Editing a nanobody against GTP cyclohydrolase 1 feedback regulatory protein

The target is GTP cyclohydrolase 1 feedback regulatory protein from Xenopus tropicalis.

Target sequence: MPYVLISTQIRMETGPTIVGDEFSDTQLMAQLEADKRTVLGNNFSEYCVNEPPRVTLNKLEKLGYRVVSMTGVGQTLVWCLHKE

Starting nanobody, numbered sequentially rather than by an antibody scheme: EVQLLESGGGEVQPGGSLRLSCAASGFAFSNSPMSWYRQAPGKQREWVSTITRKGRAYYAESVKGRFTISRDNAKNTLYLQMSSLRAEDTAVYYCAAFVRESEDDWPEFYWGQGTLVTVKP

In silico complex, binder last:
């Protein structure tokens, strides 16, 4: 999987940071220590960490990922990372 | 100095069981996720299992239901209970740690020396 998306709401200093979904690489989710949760009122699950995005980004950089793009949609910030 | 020392490898018949141990020192063990990897002759090293700081376990599909990872933070020891062993499980098994000294530190990855598991045909 060459691309990874992570996102957070307006609470950048504490998290949570969304790091995956049901199709995410299990090894990566384990390395990020992500917890899988079902979003209340929805039929899908996501992986999240109780850390600010800065910590998650530093882990991803050590794992060989680089940020290629970043955007905001409403109160959500999204980073797109790529690993060659 | 970070040190990871695996033990418990050996020869076993198909369907048998082994328990691997990894003694850790030189870092705050309870603050680090811990992993097992393995490398069979002529193959690339592959991920086997990870246990988080909070004790949540993740497994490669090939070992799910047969292997159980655990940790004892009081003894700074990581374990891998292997059961229903197959010939394809033959490999050198490595303990690994993704270490950082604080929440804000840049993490570092460390490996042990490995312990050989041989499942006889």
């Amino acid at each position: 999987m060459p691309y990874v998306l992570i996102s957070t709401q307006i609470r950048m200093e504490t998290g949570p940071t969304i790091v995956g979904d049901e199709f995410s690489d299990t090894q990566l989710m384990a390395q990020l220590e992500a917890d899988k949760r079902t979003v209340l009122g929805n039929n899908f699950s996501e992986y999240c960490v109780n850390e600010p995005p800065r910590v998650t980004l530093n882990k991803l950089e050590k794992l060989g990922y680089r940020v290629v793009s970043m955007t905001g949609v409403g109160q959500t910030l999204v980073w797109c990372l790529h690993k060659e | 100095e970070v040190q990871l020392l695996e033990s418990g490898g050996g020869e076993v018949q198909p369907g048998g069981s082994l328990r691997l141990s990894c003694a850790a020192s030189g870092f705050a063990f309870s603050n680090s996720p811990m992993s097992w990897y393995r490398q069979a002759p002529g193959k690339q090293r592959e991920w086997v299992s990870t246990i988080t700081r909070k004790g949540r376990a993740y497994y490669a599909e090939s070992v799910k239901g047969r292997f159980t990872i655990s940790r004892d933070n009081a003894k700074n020891t990581l374990y891998l209970q292997m059961s229903s062993l197959r010939a394809e499980d033959t490999a050198v098994y490595y303990c690994a740690a993704f270490v950082r000294e604080s929440e804000d530190d840049w993490p570092e990855f460390y490996w042990g020396q490995g312990t050989l598991v041989t499942v006889k045909p």

All structures and binding outcomes here are computed predictions, not measurements.

Problem 1. In the binder's CDR3 loop, F98 rests against target helix residues K59, K62 and L63, and P107 against K59 and K62. Are F98L and P107F together predicted to damage the interface?

Solution. No, predicted binding improves greatly, and this mutant becomes the working design. L98 keeps only target K59, while F107 lies across V55, N58 and K59. Binder D104 and W106 lose their earlier contacts, but D105 takes over the salt bridge to target R54, touches V55 and makes a backbone hydrogen bond to N58. The phenyl ring may cover the helix better than proline, though neither edit is tested alone.

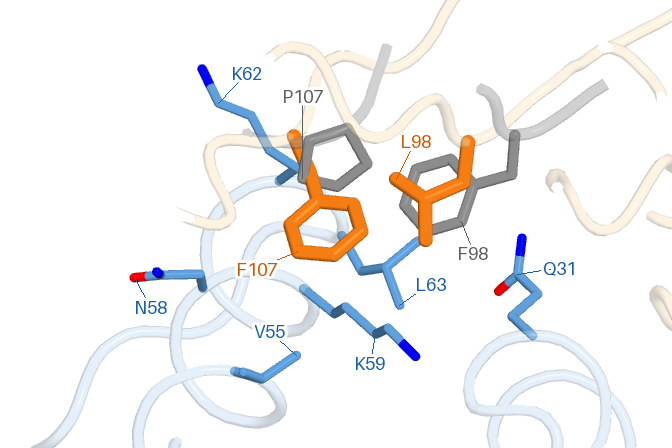
F98L and P107F near target V55, N58, K59 and K62, with old side chains gray, new ones orange and target residues blue. Each close-up shows one of several predicted models, with close polar atoms joined by dashes; some don't hold up in repeat predictions, and the text doesn't count them.

Problem 2. In CDR2, T52 touches target E33, and Y58 touches target T26 and A30. Is the T52V, Y58V mutant expected to keep, gain or lose binding?

Solution. It is likely to keep it, and the working design is unchanged. V52 still meets target E33, and V58 retains only A30. Binder R56 gains a hydrogen bond to the target's A34 backbone and a salt bridge to D35, which may offset the missing ring.

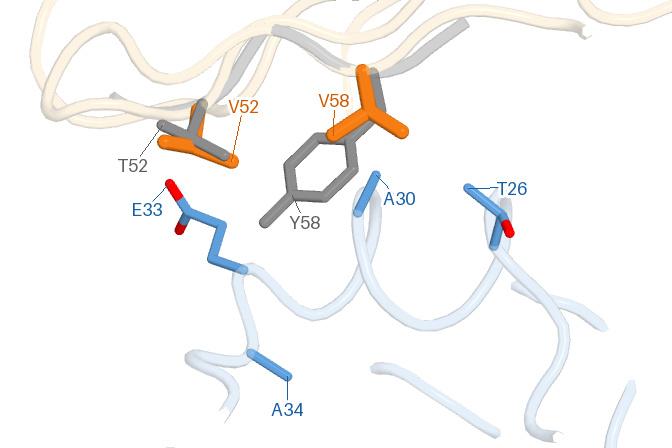
T52V and Y58V beside target T26, A30, E33 and A34.

Problem 3. In CDR2, R53 forms salt bridges with target E33 and E51 but sits near the like-charged K59. Binder R56 has no stable partner. Is the prediction for R53Y with R56N better, worse or a tie?

Solution. Worse, so both edits are dropped. Y53 preserves the packing and backbone hydrogen bond with target E33 but cannot form salt bridges. Losing charge beside acidic residues probably outweighs the new contacts from binder K54 to target D35 and binder W106 to target E61.

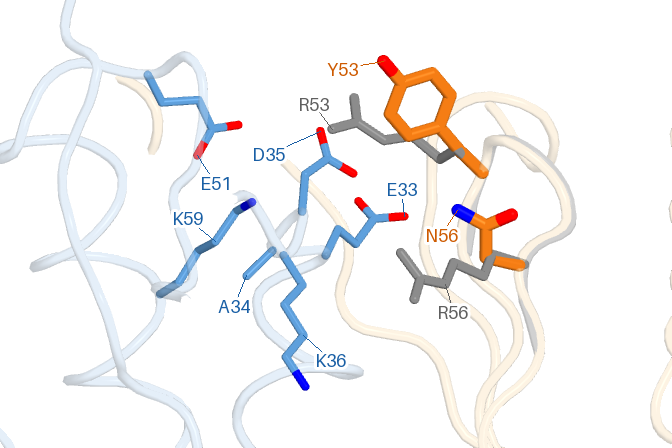
R53Y and R56N near target E33, D35, E51 and K59.

Problem 4. Binder D105 engages target R54, V55 and N58, while F107 covers target V55, N58 and K59. Should we expect D105Y with F107W to boost binding?

Solution. No, expect a steep decline, and the working design stays. Y105 touches and hydrogen-bonds to target R54, but the salt bridge is gone. W107 trades target V55 for K62. Lost charge pairing, excess bulk or both could be responsible.

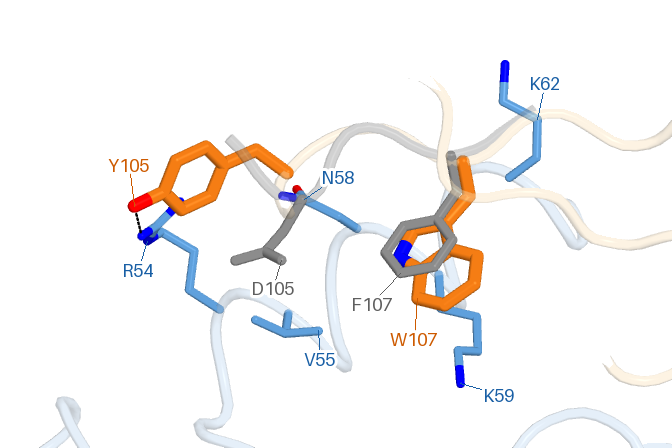
D105Y and F107W against target R54, V55, N58, K59 and K62.

Problem 5. Next to binder F107, which lies on target V55, N58 and K59, binder E108 packs against target K62 and pairs with its charge. If we introduce F107Y and E108D, does predicted binding go down?

Solution. Yes, it drops, and the mutant is set aside. Y107 exchanges target N58 for K62. The shorter D108 keeps the salt bridge but loses the packing. A looser fit along the helix is plausible, even though binder R56 gains a salt bridge to target D35.

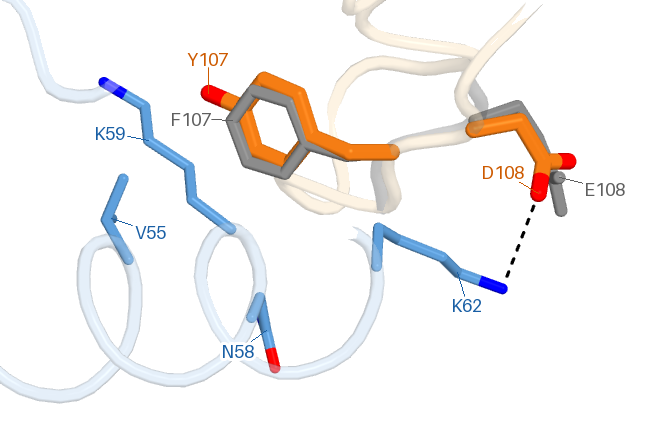
F107Y and E108D beside target V55, N58, K59 and K62.

Problem 6. In CDR3, R100 now forms a salt bridge with target E51, and W106 leans on target K62. Would R100Q with W106L damage the interface?

Solution. No, it likely benefits binding, and both edits enter the working design. Q100 has no lasting contact, L106 only grazes target N58, and binder T50 gains target Q31. These contacts do not readily explain the gain, though removing a positive charge near the target's lysines might help.

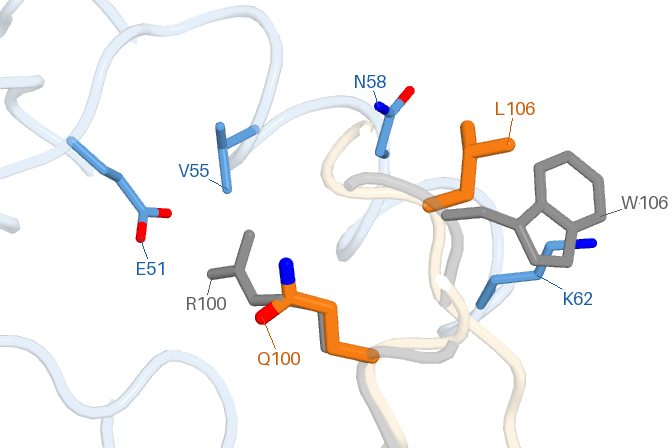
R100Q and W106L near target E51, N58 and K62.

Problem 7. Binder R56 has no regular contact, and Y58 sits on target T26 and A30. Is the R56K, Y58T mutant expected to keep, gain or lose binding?

Solution. It is likely to keep it, and is not adopted. K56 brushes target A34, T58 holds only A30, and binder W47 also loses target T26. Contact with T26 therefore seems to add little.

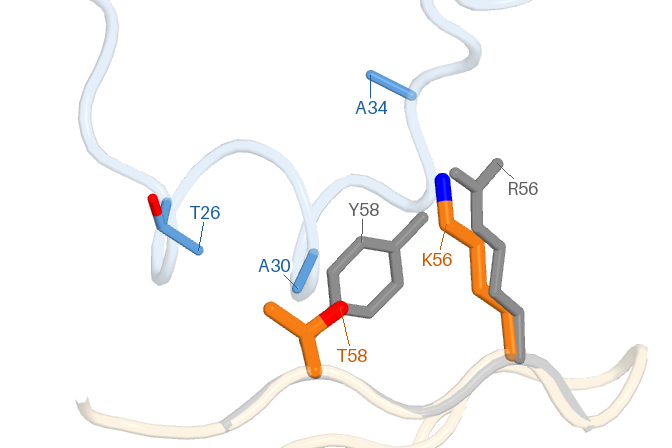
R56K and Y58T by target T26, A30 and A34.

Problem 8. A28 in CDR1 makes no consistent contact, while Y58 meets target T26 and A30. How would you tag the prediction for A28S with Y58T: better, worse or tie?

Solution. Tie, so nothing is carried forward. S28 remains unengaged, and T58 keeps target A30. Binder R56 reaches target A34 and D35, while binder D104 loses a backbone hydrogen bond to target R54. Again the ring at 58 looks dispensable.

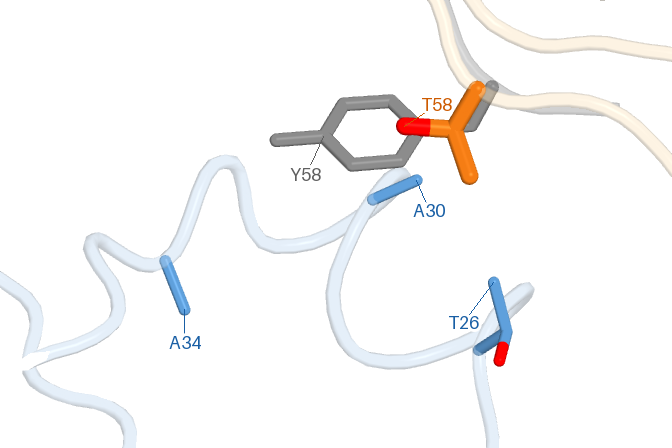
Y58T with target T26, A30 and A34.

Problem 9. In CDR1, P33 touches target E33 and S35 skims Q31. Binder Y58 meets target T26 and A30, and D105 engages target R54, V55 and N58. Should we expect P33H, S35Y, Y58L and D105Q to boost binding?

Solution. No, expect a large decline, and the edits are discarded. The binder cannot be placed reliably, so its new contacts are unknown. Crowding at 33 and 35 or lost charge at 105 could contribute.

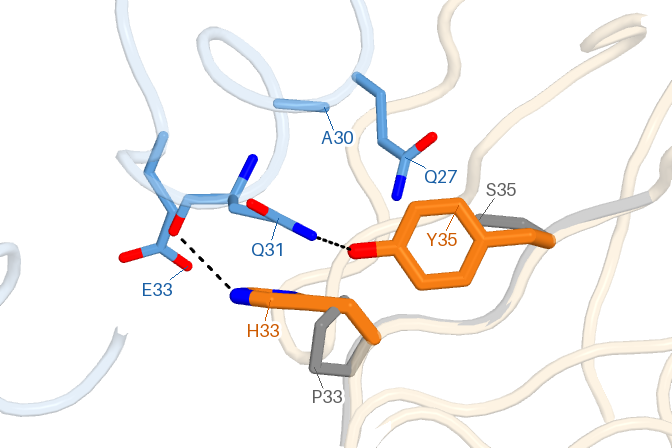
P33H and S35Y near target Q27, A30, Q31 and E33, with the old binder laid onto the new pose.

Problem 10. Binder R56 lacks a firm contact, and D104 makes a backbone hydrogen bond to target R54. F107 covers target V55, N58 and K59, and E108 pairs with target K62. If we introduce R56K, D104T, F107Y and E108D, does predicted binding go down?

Solution. No, it holds steady, and the working design stands. K56 and T104 have no stable partners, Y107 keeps target V55 and K59, and D108 keeps its salt bridge. F107Y with E108D was unfavorable earlier, so the pair's cost seems to depend on the surrounding sequence. The contacts do not show why.

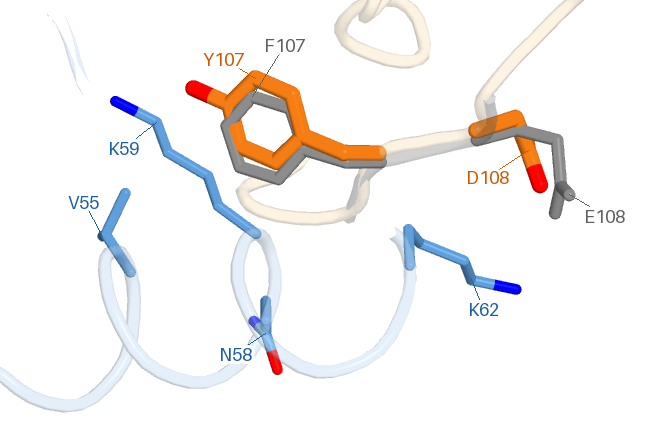
F107Y and E108D against target V55, N58, K59 and K62.

Problem 11. Binder P33, L98, D104 and E108 contact target E33, K59, R54 and K62, respectively. Would P33V, L98F, D104T and E108D damage the interface?

Solution. No, binding likely holds, though the edits are not kept. V33 and D108 retain their partners, T104 loses its bond, and F98 adds target L63. Among other shifts, binder F107 loses target V55. Since restoring F98 is tolerated here, P107F may have driven the first gain.

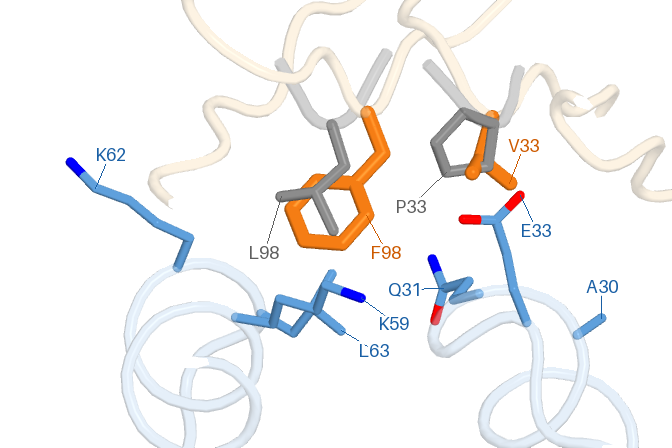
P33V and L98F near target Q31, E33, K59 and L63.

Problem 12. Binder P33 rests on target E33, while E101 in CDR3 has no persistent contact. Is the P33V, E101D mutant expected to keep, gain or lose binding?

Solution. It is likely to keep it, leaving the working design as it is. V33 meets target E33, and D101 stays free. Binder D105 gains packing on target R54, while binder T50, L98 and D104 each give up a contact. Valine appears to be an adequate small, nonpolar substitute for proline.

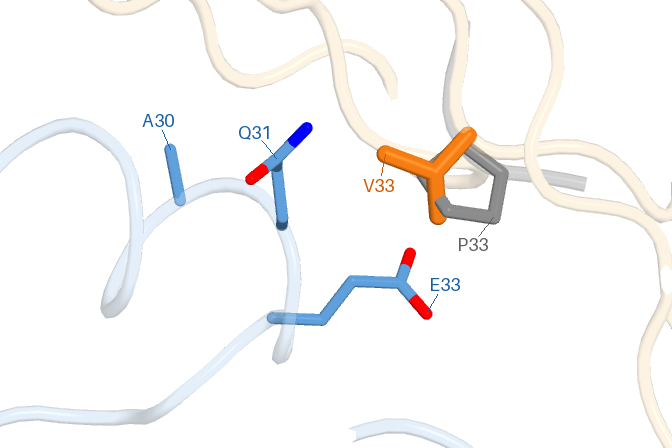
P33V beside target A30, Q31 and E33.

Problem 13. Binder S30, in CDR1, and R56 lack stable contacts. P33 touches target E33, and Y58 touches target T26 and A30. Is the prediction for S30T, P33V, R56K and Y58T better, worse or a tie?

Solution. Slightly better, and this mutant becomes the working design. V33 spans target Q31 and E33, and binder L98 adds target L63. T30 stays free, K56 grazes target A34, and T58 keeps A30. The added packing may help, but P33V, R56K and Y58T all appeared in ties, and no single edit can be credited.

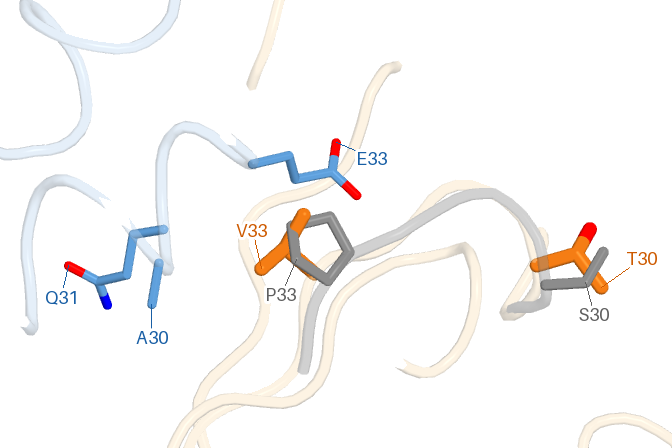
S30T and P33V with target A30, Q31 and E33.

Problem 14. Binder V33 touches target Q31 and E33, and T58 touches target A30. L98 meets target K59 and L63, and F107 covers target V55, N58 and K59. Should we expect V33N, T58V, L98Y and F107Q to boost binding?

Solution. No, expect a sharp decline, so the edits are rejected. No dependable arrangement of the complex emerges. Three nonpolar packing residues become more polar at once, which is a plausible cause, but their effects cannot be separated.

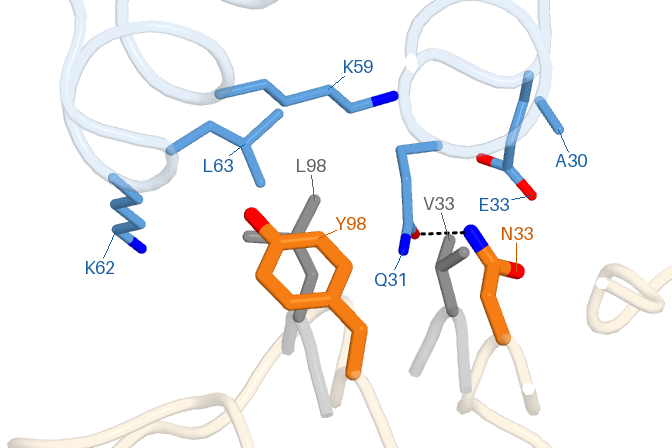
V33N and L98Y near target Q31, E33, K59 and L63.

The best design overall is mutant 13, predicted to bind far better than the start. It carries S30T, P33V, R56K, Y58T, F98L, R100Q, W106L and P107F.

Final sequence: EVQLLESGGGEVQPGGSLRLSCAASGFAFTNSVMSWYRQAPGKQREWVSTITRKGKATYAESVKGRFTISRDNAKNTLYLQMSSLRAEDTAVYYCAALVQESEDDLFEFYWGQGTLVTVKP

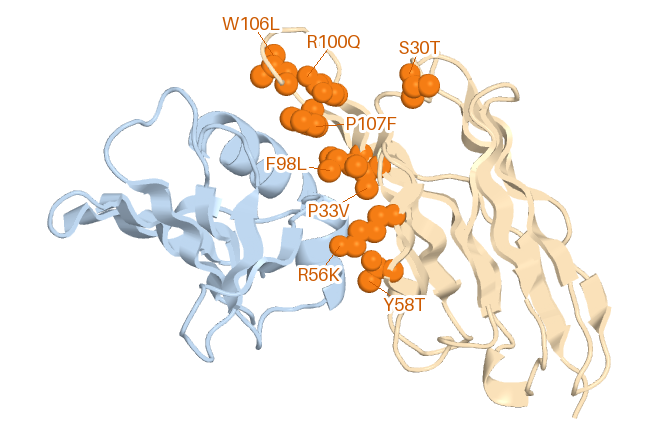
The whole final complex, with the target pale blue, the binder pale orange and side chains that differ from the start as orange spheres.

The predictions favor nonpolar CDR3 packing along the target helix from V55 to L63, with phenylalanine at binder position 107 and leucine or phenylalanine at 98. They also favor acidic side chains on either side of that ring: D105 near target R54, although the final model lacks that salt bridge, and an acid at 108 for target K62.

Elsewhere, they favor keeping binder R53 against target E33 and a small nonpolar residue at binder position 33. Framework Y37 and W47, never edited, contact target T26, Q27 and Q31 between them. Binder positions 58 and 106 need no aromatic ring, and 100 needs no positive charge. Judging from combined edits, the changes to avoid are removing the charge at 53 or 105, adding bulk at 33 and 35, and placing tryptophan or glutamine at 107.